Client: My target is a DUF4265 domain-containing protein from Enterococcus: MLRYENYKLLRVKISCAKLEKNIYRNIAFPMGIKNFEILKILQESIPESIILCYQEEKVIFVCDDIEKSMGRIEGLIDKYWIDGLEYVIEVNEKNKEYNPVLVICKYDTDKNELLKSMESIISSDKKIIIDELADCWMLKKEYCSILLS

The starting antibody Fv is: VH: DVQLQESGPSLVKPSQTLSLTCSVTGDSIGFSPRSWIRKFPGNRLEYMGYVAYNGTAYYNPSLKSRISITRDTSKNQYYLDLNSVTTEDTATYYCANGGPFYWGQGTLVTVSA VL: DIVLTQSPATLSVTPGNSVSLSCRASQSVDYLLHWYQQKSHESPRLLIKYIKIRVSGIPSRFRGRGRGTRFRLSINSVETEDFGMYFCQQQEFFPPTFGGGTKLEIK

In silico complex, binder last:
């Protein structure tokens, strides 16, 4: 069964001299972590790049109850971050005004299981549309606990 | 909630420097980069530039070396200087936050002899 | 710079009818396309971000759609408070750029 947690997502614009252009890096973390703390971790993850600006979004993290913390740490990015996906979820319901919502999940989350989970929570008369929007980096759970304390 | 308020002169003579201040309340300027945008007569909008998280400023190439955007995190303010103005710089000037998403009320600056 | 072309320049409509505003980008701006409303003597107001996400407090009669280079803003059953200027804006490339606007006016 999937769980839902309140997260923040920063769309961070980064100057990368090697690419000779600016790119966006989306990062996501629990709502209670302060932006300056997460940006410090991001800067440590990309020491040759310059953080230019960011904008904040409120998002919902959809996660499995089963913790998987397996894998080797390789480089500064993998020390702090795991890969995630950002979706826009729309609910079409008669006589109701729903604003689309931003949802994030781990990269390996099955889109069909996500859809089924959302449908099971919502009334049978509703249509749910899930569109993939962007990739993101999600803060590893061990660092979430440290920064929330 | 974040609030943005522009201040500065409403009239500037040609060849002088236009200087504006954006005062920010409800957020710390040192953690969020801020921008300047202007609206010309005739409804054309131009993004002028922003000051980045690390304090470095980035400018629209159309303004080249005429523009300077700086900040003072202790006053929670950031600033626009536009040098060598002409009547073509007459516009409503806005400070803004986000992509830009949130705008101040704007201040009309007229460049006239 | 990325050119955003909005059409029509002016759109006259009787309240109660529906309209659709067009924004076309000179190259793909991915999902980083936003819509603003500006009424006389007011600052631009963000209506829709990331193509189709309404900002809090924006009525559901405003709907965005599109992808890549072609975008539309729909207003179902236009109300009198909806008249004003509408701008699209891209955030993918620096500098961010704005469309020339569509004026929505009473017929």
């Amino acid at each position: 069964m999937l769980r839902y947690e309140n997260y923040k997502l920063l769309r961070v614009k980064i100057s990368c001299a090697k690419l000779e252009k600016n790119i966006y890096r989306n990062i996501a973390f629990p709502m209670g972590i302060k932006n300056f703390e997460i940006l410090k971790i991001l800067q440590e993850s990309i020491p040759e790049s310059i953080i230019l600006c960011y904008q904040e979004e409120k998002v919902i993290f959809v996660c499995d109850d089963i913790e998987k913390s397996m894998g080797r740490i390789e480089g500064l990015i993998d020390k702090y971050w795991i890969d995630g996906l950002e979706y826009v979820i729309e609910v079409n319901e008669k006589n109701k005004e729903y604003n689309p919502v931003l949802v994030i999940c781990k990269y390996d989350t099955d889109k069909n299981e996500l859809l089924k989970s959302m449908e099971s929570i919502i009334s049978s008369d509703k249509k749910i549309i899930i569109d993939e929007l962007a990739d993101c980096w999600m803060l590893k759970k061990e660092y979430c606990s440290i920064l929330l304390s | 909630d974040v609030q943005l308020q522009e201040s500065g002169p409403s009239l500037v003579k040609p060849s002088q420097t236009l200087s504006l201040t954006c005062s920010v309340t409800g957020d710390s300027i040192g953690f969020s980069p801020r921008s300047w945008i202007r609206k010309f007569p005739g409804n054309r909008l131009e993004y002028m530039g922003y000051v980045a998280y690390n304090g470095t400023a980035y400018y629209n190439p159309s303004l080249k070396s005429r523009i300077s955007i700086t900040r003072d995190t202790s006053k929670n303010q950031y600033y626009l200087d536009l040098n060598s103005v002409t009547t073509e710089d007459t516009a409503t000037y806005y400070c803004a936050n986000g992509g830009p998403f949130y705008w101040g009320q704007g201040t009309l600056v007229t460049v006239s002899a | 710079d990325i050119v955003l072309t909005q059409s029509p320049a002016t759109l006259s409509v009787t309240p109660g009818n529906s309209v659709s505003l067009s924004c076309r980008a000179s190259q793909s701006v991915d999902y980083l396309l936003h819509w603003y409303q500006q009424k006389s003597h007011e600052s631009p107001r963000l209506l829709i971000k990331y193509i189709k996400i309404r900002v809090s407090g924006i009525p559901s009669r405003f709907r965005g759609r599109g992808r890549g280079t072609r975008f539309r803003l729909s207003i179902n059953s236009v109300e009198t408070e909806d008249f004003g200027m509408y701008f699209c804006q891209q955030q993918e490339f620096f500098p961010p750029t704005f469309g020339g606007g569509t004026k929505l006016e009473i017929k």

How does it sit?

Consultant: The structures are computed, and each outcome reflects how a predictive model rates the interface, not a measurement. Numbering is sequential along each chain; H: and L: mark the antibody's heavy and light chains, and unprefixed residues are the target's.

The heavy chain meets a target strand, with H:Pro33 against Cys53 and H:Tyr53 bonding backbone to backbone with Leu52. L:Tyr31 and L:Tyr50 lie against Arg11, L:Leu32 and L:Gln91 against Tyr24, and L:Ile53 against Val88 and Leu102. Salt bridges join L:Lys49 to Glu57 and L:Lys52 to Asp131.

Client: What happens with H:p.Tyr58His and L:p.Phe94Val?

Consultant: This design outperforms the start in silico and becomes the running best. In CDR-H2, histidine gives up most of tyrosine's contact with Leu52. In CDR-L3, phenylalanine only grazed Lys13, whereas valine's backbone hydrogen-bonds to that of Glu20. Nearby, L:Gln91 and L:Glu92 gain backbone bonds to Asn22. The smaller residue may let the loop settle closer, though neither edit is tested alone.

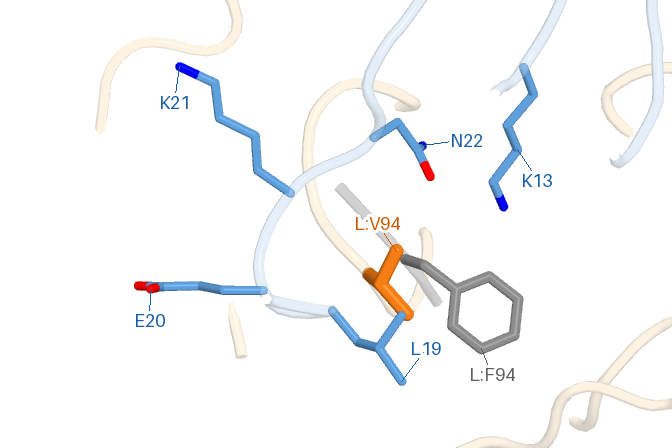
L:p.Phe94Val near Lys13, Glu20 and Asn22, with the old side chain gray, the new one orange and target residues blue. The close-ups each come from a single predicted structure, whose polar contacts are dashed; the text counts only contacts that most of the models share.

Client: And H:p.Pro100Leu?

Consultant: It scores far below the running best. This CDR-H3 proline has no stable target contact, yet with leucine the complex cannot be placed reliably. Contacts don't explain that; perhaps the rigid ring shapes the loop.

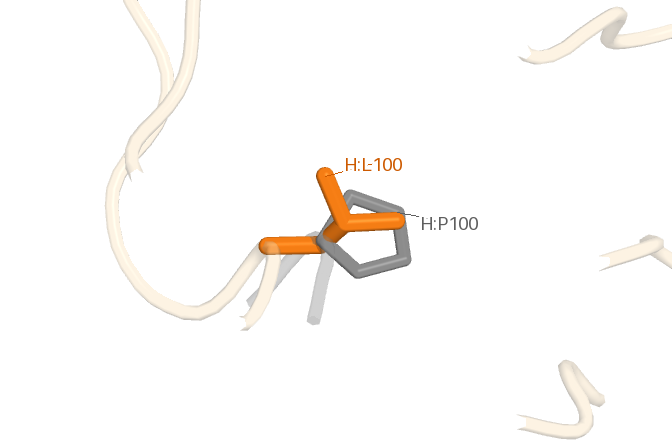
H:p.Pro100Leu, with no target residue close enough to draw.

Client: What about H:p.Tyr53Lys with L:p.Tyr31Gly?

Consultant: The pair underperforms badly in silico. In the running best, H:Tyr53 in CDR-H2 brushes Ile51 and Leu52, while L:Tyr31 in CDR-L1 rests on Leu133 and Ala134. The variant has no dependable pose. Replacing rings near nonpolar residues with a charge and a bare backbone plausibly costs packing, but either edit could be responsible.

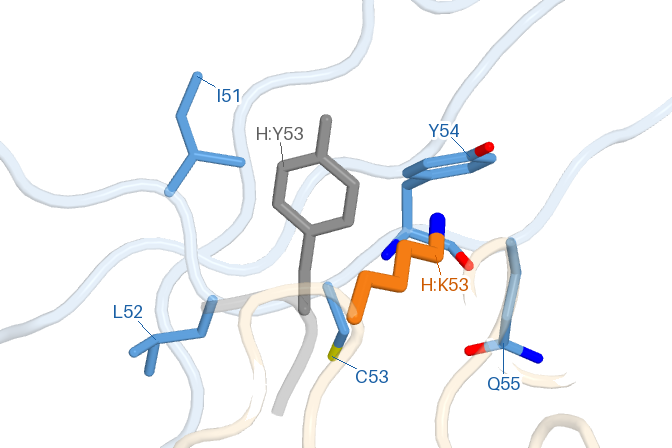
H:p.Tyr53Lys laid onto the earlier pose, near Ile51, Leu52 and Tyr54.

Client: How do L:p.Phe93Ile and L:p.Val94Pro fare?

Consultant: They score below the running best. L:Phe93 lay against Lys21 and L:Val94 bonded to Glu20's backbone; neither replacement holds a contact, and L:Gln91 loses its bond to Asn22. Proline lacks an amide hydrogen and restricts the backbone, which could disturb this stretch of CDR-L3, although the lost aromatic ring may matter too.

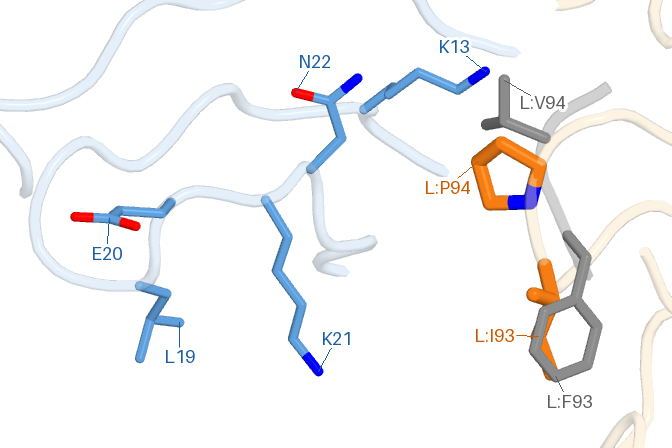
L:p.Phe93Ile and L:p.Val94Pro beside Glu20, Lys21 and Asn22.

Client: What of H:p.Tyr53Val with L:p.Tyr31Phe?

Consultant: That design scores far below the running best. Its placement is too uncertain to say what replaces the tyrosines' contacts around Leu52 and Leu133. Phenylalanine keeps the ring, so aromatic character at L:31 seems insufficient here. The missing hydroxyl, the smaller branched residue at H:53, or both may be the cause.

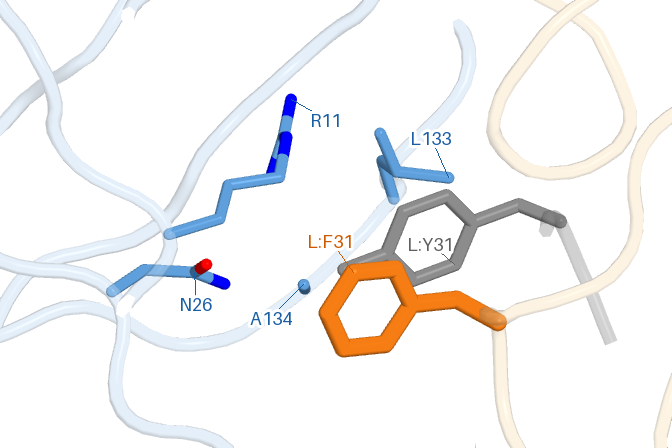
L:p.Tyr31Phe with Arg11, Asn26, Leu133 and Ala134.

Client: And H:p.Gly98Arg plus L:p.Gln91Ile?

Consultant: They underperform heavily in silico. H:Gly98 in CDR-H3 sat just within reach of Gln55, and L:Gln91 hydrogen-bonded to Asn22 and Tyr24. Afterward no convincing arrangement emerges. Arginine may be too bulky for the glycine's space, but this design cannot separate the edits.

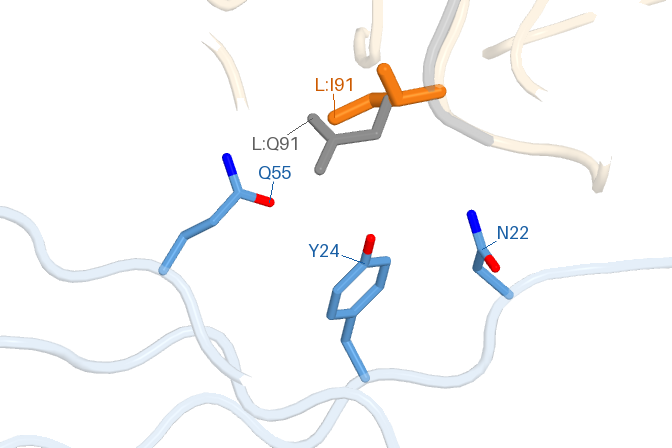
L:p.Gln91Ile laid onto the earlier pose, near Asn22, Tyr24 and Gln55.

Client: What do L:p.Lys49Glu and L:p.Glu92Ala do?

Consultant: Together they score far below the running best. The model finds no trustworthy pose, and each edit removes a salt bridge partner: framework L:Lys49 paired with Glu57, and L:Glu92 with Lys21. A glutamate facing Glu57 could also repel it, though the blame cannot be divided.

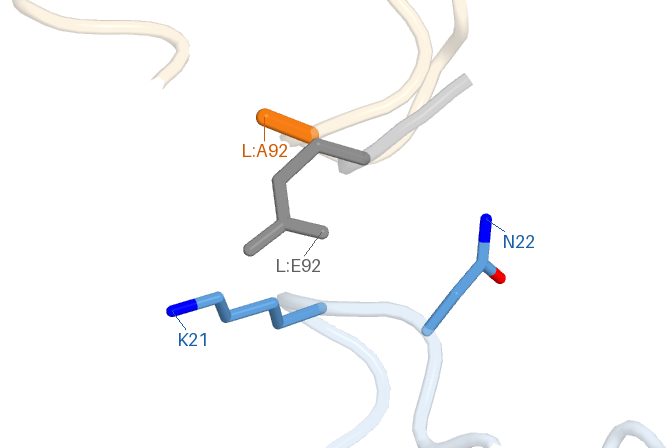
L:p.Glu92Ala laid onto the earlier pose, near Lys21 and Asn22.

Client: How about L:p.Val94Glu alone?

Consultant: It scores above the running best and takes its place. Valine's backbone bond to Glu20 gives way to a salt bridge with Lys13 and a hydrogen bond to Asn22, both natural partners for a carboxylate. Elsewhere, H:Phe101 and L:Tyr50 pick up Gln55, while L:Glu92 lets go of Lys21. The new charge pairing probably helps outweigh the losses.

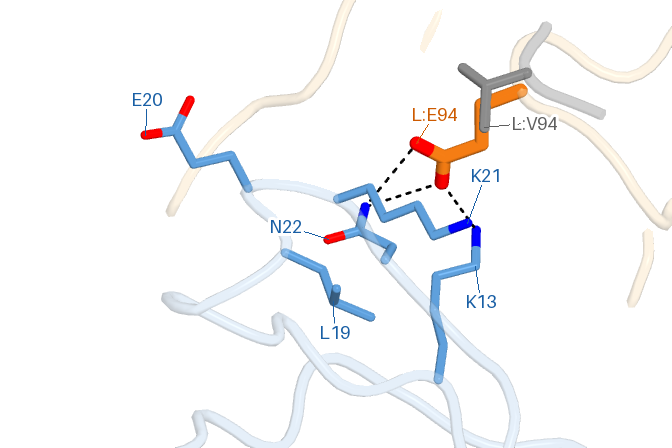
L:p.Val94Glu among Lys13, Glu20, Lys21 and Asn22.

Client: And L:p.Glu92Leu on top of that?

Consultant: It outperforms the running best in silico and is carried forward. Glutamate and leucine both merely skim Tyr24, so direct contacts don't explain the gain. L:Arg54 gains contact with the target's Pro100, while hydrogen bonds from H:Phe31 to Tyr54 and L:Tyr50 to Arg11 disappear. With the Lys21 bridge already gone, the charge may have become dispensable.

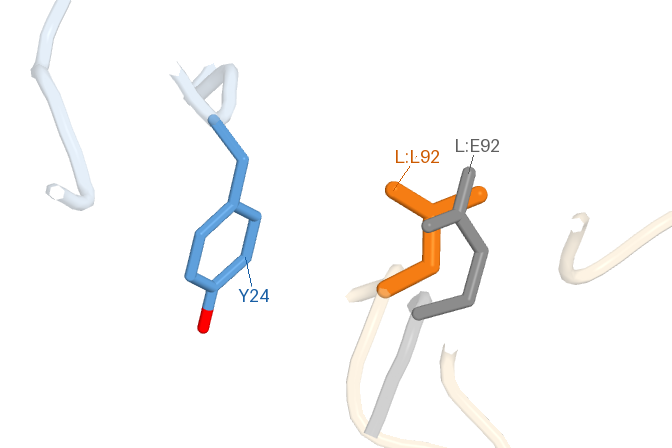
L:p.Glu92Leu next to Tyr24.

Client: What does L:p.Tyr50Gln give?

Consultant: A design that scores far below the running best. In CDR-L2, glutamine still meets Arg11 and adds Leu133, but L:Tyr31 loses Arg11, L:Arg67 loses its bond to Glu132's backbone, and Glu90 switches its salt bridge from L:Lys52 to L:Arg54. A broad aromatic face probably supports Arg11 and its surroundings better than a flexible amide.

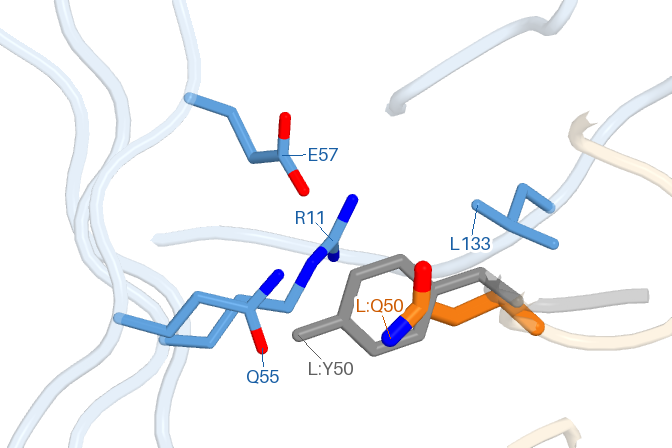
L:p.Tyr50Gln with Arg11, Gln55, Glu57 and Leu133.

Client: And L:p.Ile53Pro?

Consultant: It underperforms the running best in silico. Isoleucine spans Val88 and Leu102, whereas proline reaches only Leu102. Its CDR-L2 neighbours gain contacts with Glu57, Glu90 and Asn99, but L:Arg54 leaves the target's Pro100. Covering the hydrophobic patch seems worth more than those additions, and proline may also bend the loop.

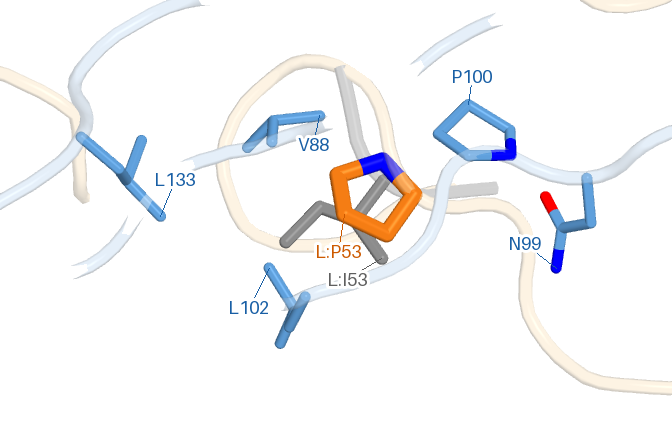
L:p.Ile53Pro near Val88, Pro100 and Leu102.

Client: How does H:p.Gly98Ala compare?

Consultant: It scores about level with the running best, so glycine stays. Where glycine brushed Gln55, alanine rests against Cys53, while H:Phe31 loses its packing with Tyr54. There appears to be room for a methyl group, with no net benefit.

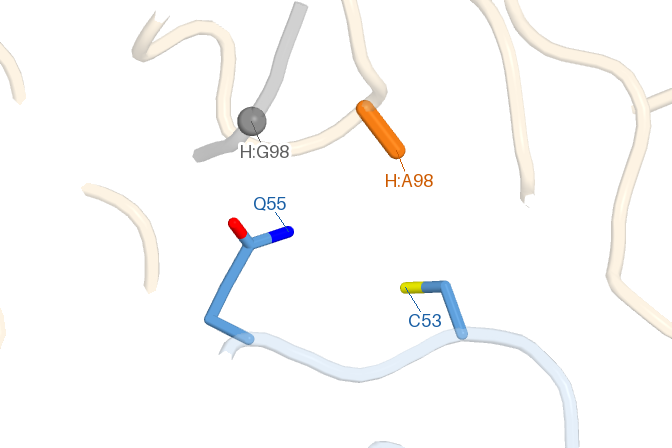
H:p.Gly98Ala beside Cys53 and Gln55.

Client: What about L:p.Tyr50Gln combined with L:p.Leu92Gly?

Consultant: The combination underperforms by a wide margin in silico. Glutamine keeps the Arg11 contact, but glycine drops leucine's light touch on Tyr24. L:Lys52 loses Glu90, and L:Arg67 releases the backbones of Glu132 and Leu133. The tyrosine edit was already very costly alone, so glycine's share is unclear.

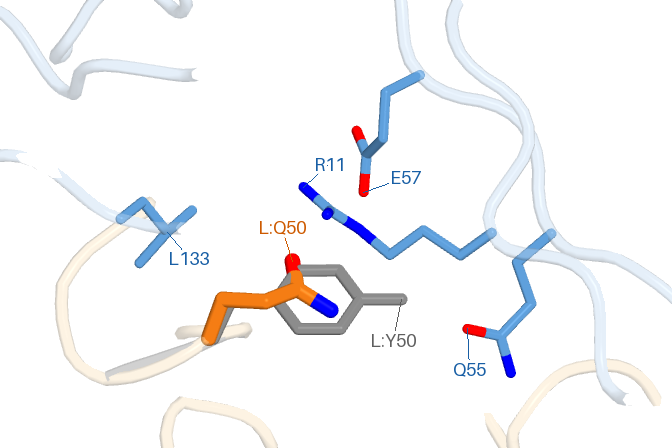
L:p.Tyr50Gln amid Arg11, Gln55, Glu57 and Leu133.

Client: And H:p.Asn54Leu with L:p.Lys52Glu?

Consultant: This design scores far below the running best. The CDR-H2 position stays peripheral, grazing Ile50 before and Ile51 as well afterward. L:Lys52, however, bridged to Glu90 and Asp131; glutamate keeps the Val88 contact but puts a negative charge near Asp131. That reversal is the likelier cause, although it is not isolated.

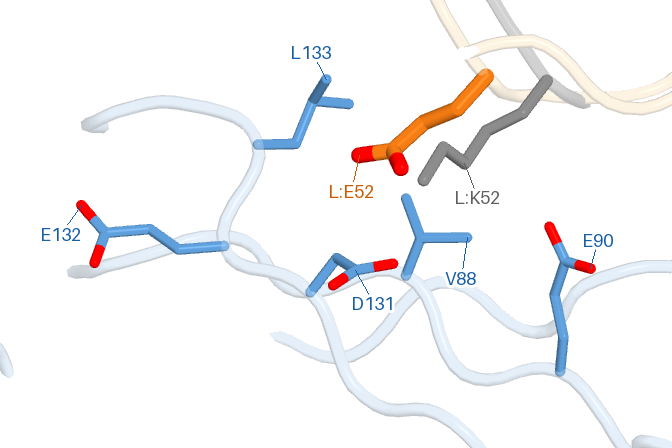
L:p.Lys52Glu near Val88, Glu90 and Asp131.

Client: What happens with H:p.Pro33Arg?

Consultant: In silico it underperforms severely. This CDR-H1 position still touches Cys53, but arginine brings a positive charge close to Lys13. The light chain also loses its links from L:Lys52 to Glu90 and from L:Arg67 to Glu132 and Leu133. Repulsion and extra bulk may shift the whole Fv.

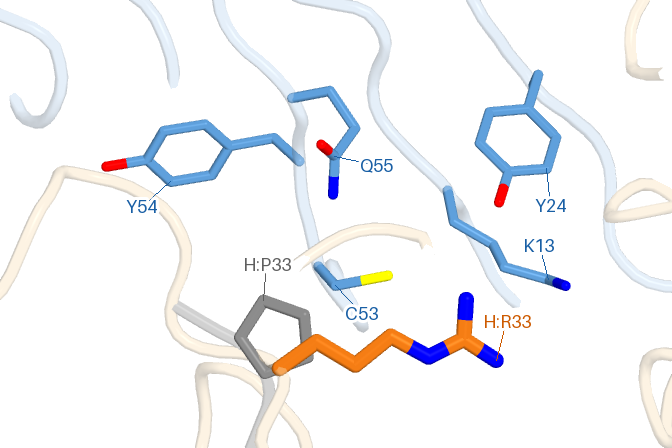
H:p.Pro33Arg with Lys13, Tyr24 and Cys53.

Client: How about L:p.Gln91Ile and L:p.Glu94Asp?

Consultant: They score above the running best, and both are kept. Glutamine hydrogen-bonded to Tyr24 and Gln55; isoleucine stays against Tyr24 and has a backbone hydrogen bond to it. Aspartate preserves the links to Lys13 and Asn22 on a shorter side chain. Nonpolar packing on the ring and a less mobile acid could each help.

Isoleucine's acceptance here points toward arginine as the problem in its earlier pairing with H:p.Gly98Arg, though the background differs. Also, Glu90 switches from L:Lys52 to L:Arg54, L:Tyr31 loses Arg11, and L:Arg67 loses Glu132. Those shifts appeared in poorer designs too, so they cannot alone explain those results.

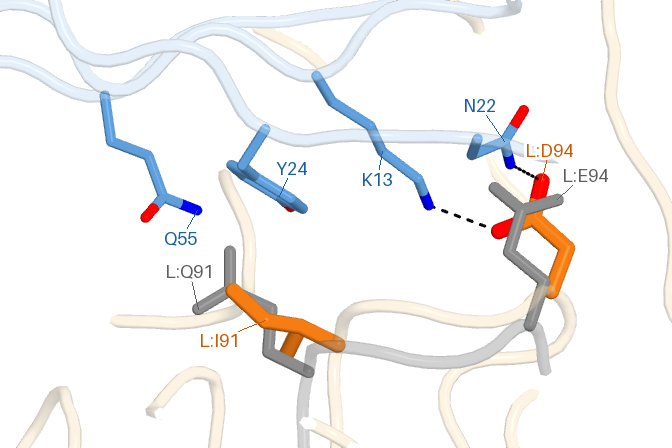
L:p.Gln91Ile and L:p.Glu94Asp with Lys13, Asn22, Tyr24 and Gln55.

Client: And L:p.Ser56Leu with L:p.Asp94Gly?

Consultant: The pair scores below the running best. In CDR-L2, serine's hydrogen bond to Asn99 becomes a faint leucine contact, while glycine abandons Lys13 and Asn22. L:Ser60 also loses Glu97, and H:Tyr53 leaves Tyr54. Both edits remove a partnered polar group, so both may contribute.

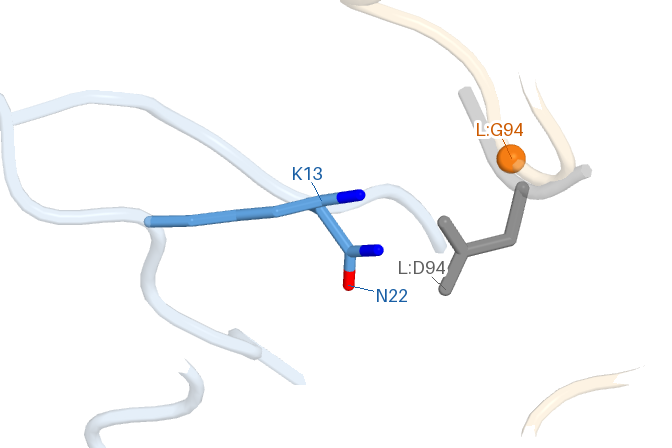
L:p.Asp94Gly near Lys13 and Asn22.

Client: Which design is best overall?

Consultant: The one carrying H:p.Tyr58His, L:p.Gln91Ile, L:p.Glu92Leu and L:p.Phe94Asp relative to the start. It scores far above the starting design, with a confidently predicted interface.

Its sequence is: VH: DVQLQESGPSLVKPSQTLSLTCSVTGDSIGFSPRSWIRKFPGNRLEYMGYVAYNGTAHYNPSLKSRISITRDTSKNQYYLDLNSVTTEDTATYYCANGGPFYWGQGTLVTVSA VL: DIVLTQSPATLSVTPGNSVSLSCRASQSVDYLLHWYQQKSHESPRLLIKYIKIRVSGIPSRFRGRGRGTRFRLSINSVETEDFGMYFCQQILFDPPTFGGGTKLEIK

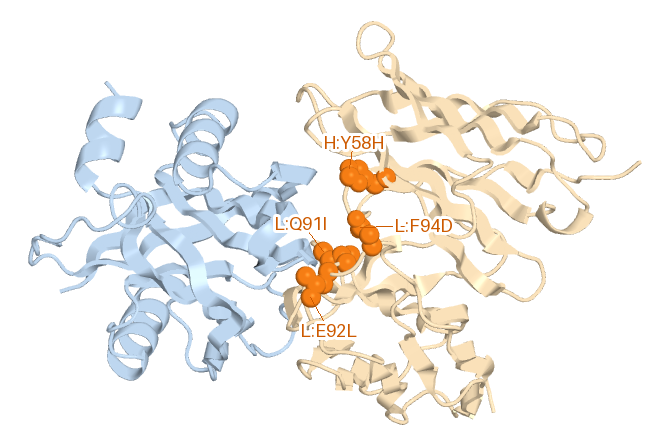
The final complex, with the target pale blue, the binder pale orange and side chains that differ from the start as orange spheres.

Client: So what does this target want from a binder?

Consultant: The predictions favor an interface carried largely by the light chain. In CDR-L3, they favor an acid at L:94 for Lys13 and Asn22, and packing on Tyr24 from L:91, where isoleucine works alongside L:Asp94. Leucine is preferred to an unpaired glutamate at L:92, for unclear reasons.

Around CDR-L2, they favor tyrosine at L:50 against Arg11 and a hydrophobic side chain at L:53 that spans Val88 and Leu102. Paired edits suggest, less firmly, keeping positive charges at L:49 and L:52 near the target's acids, serine at L:56 for Asn99, and the tyrosines at L:31 and H:53.

On the heavy chain, they favor keeping H:Pro33 and H:Pro100, with a small residue at H:98. The changes to avoid, as modelled, are a positive charge near Lys13, acids facing Glu57 or Asp131, and new prolines in the light chain's contacting loops.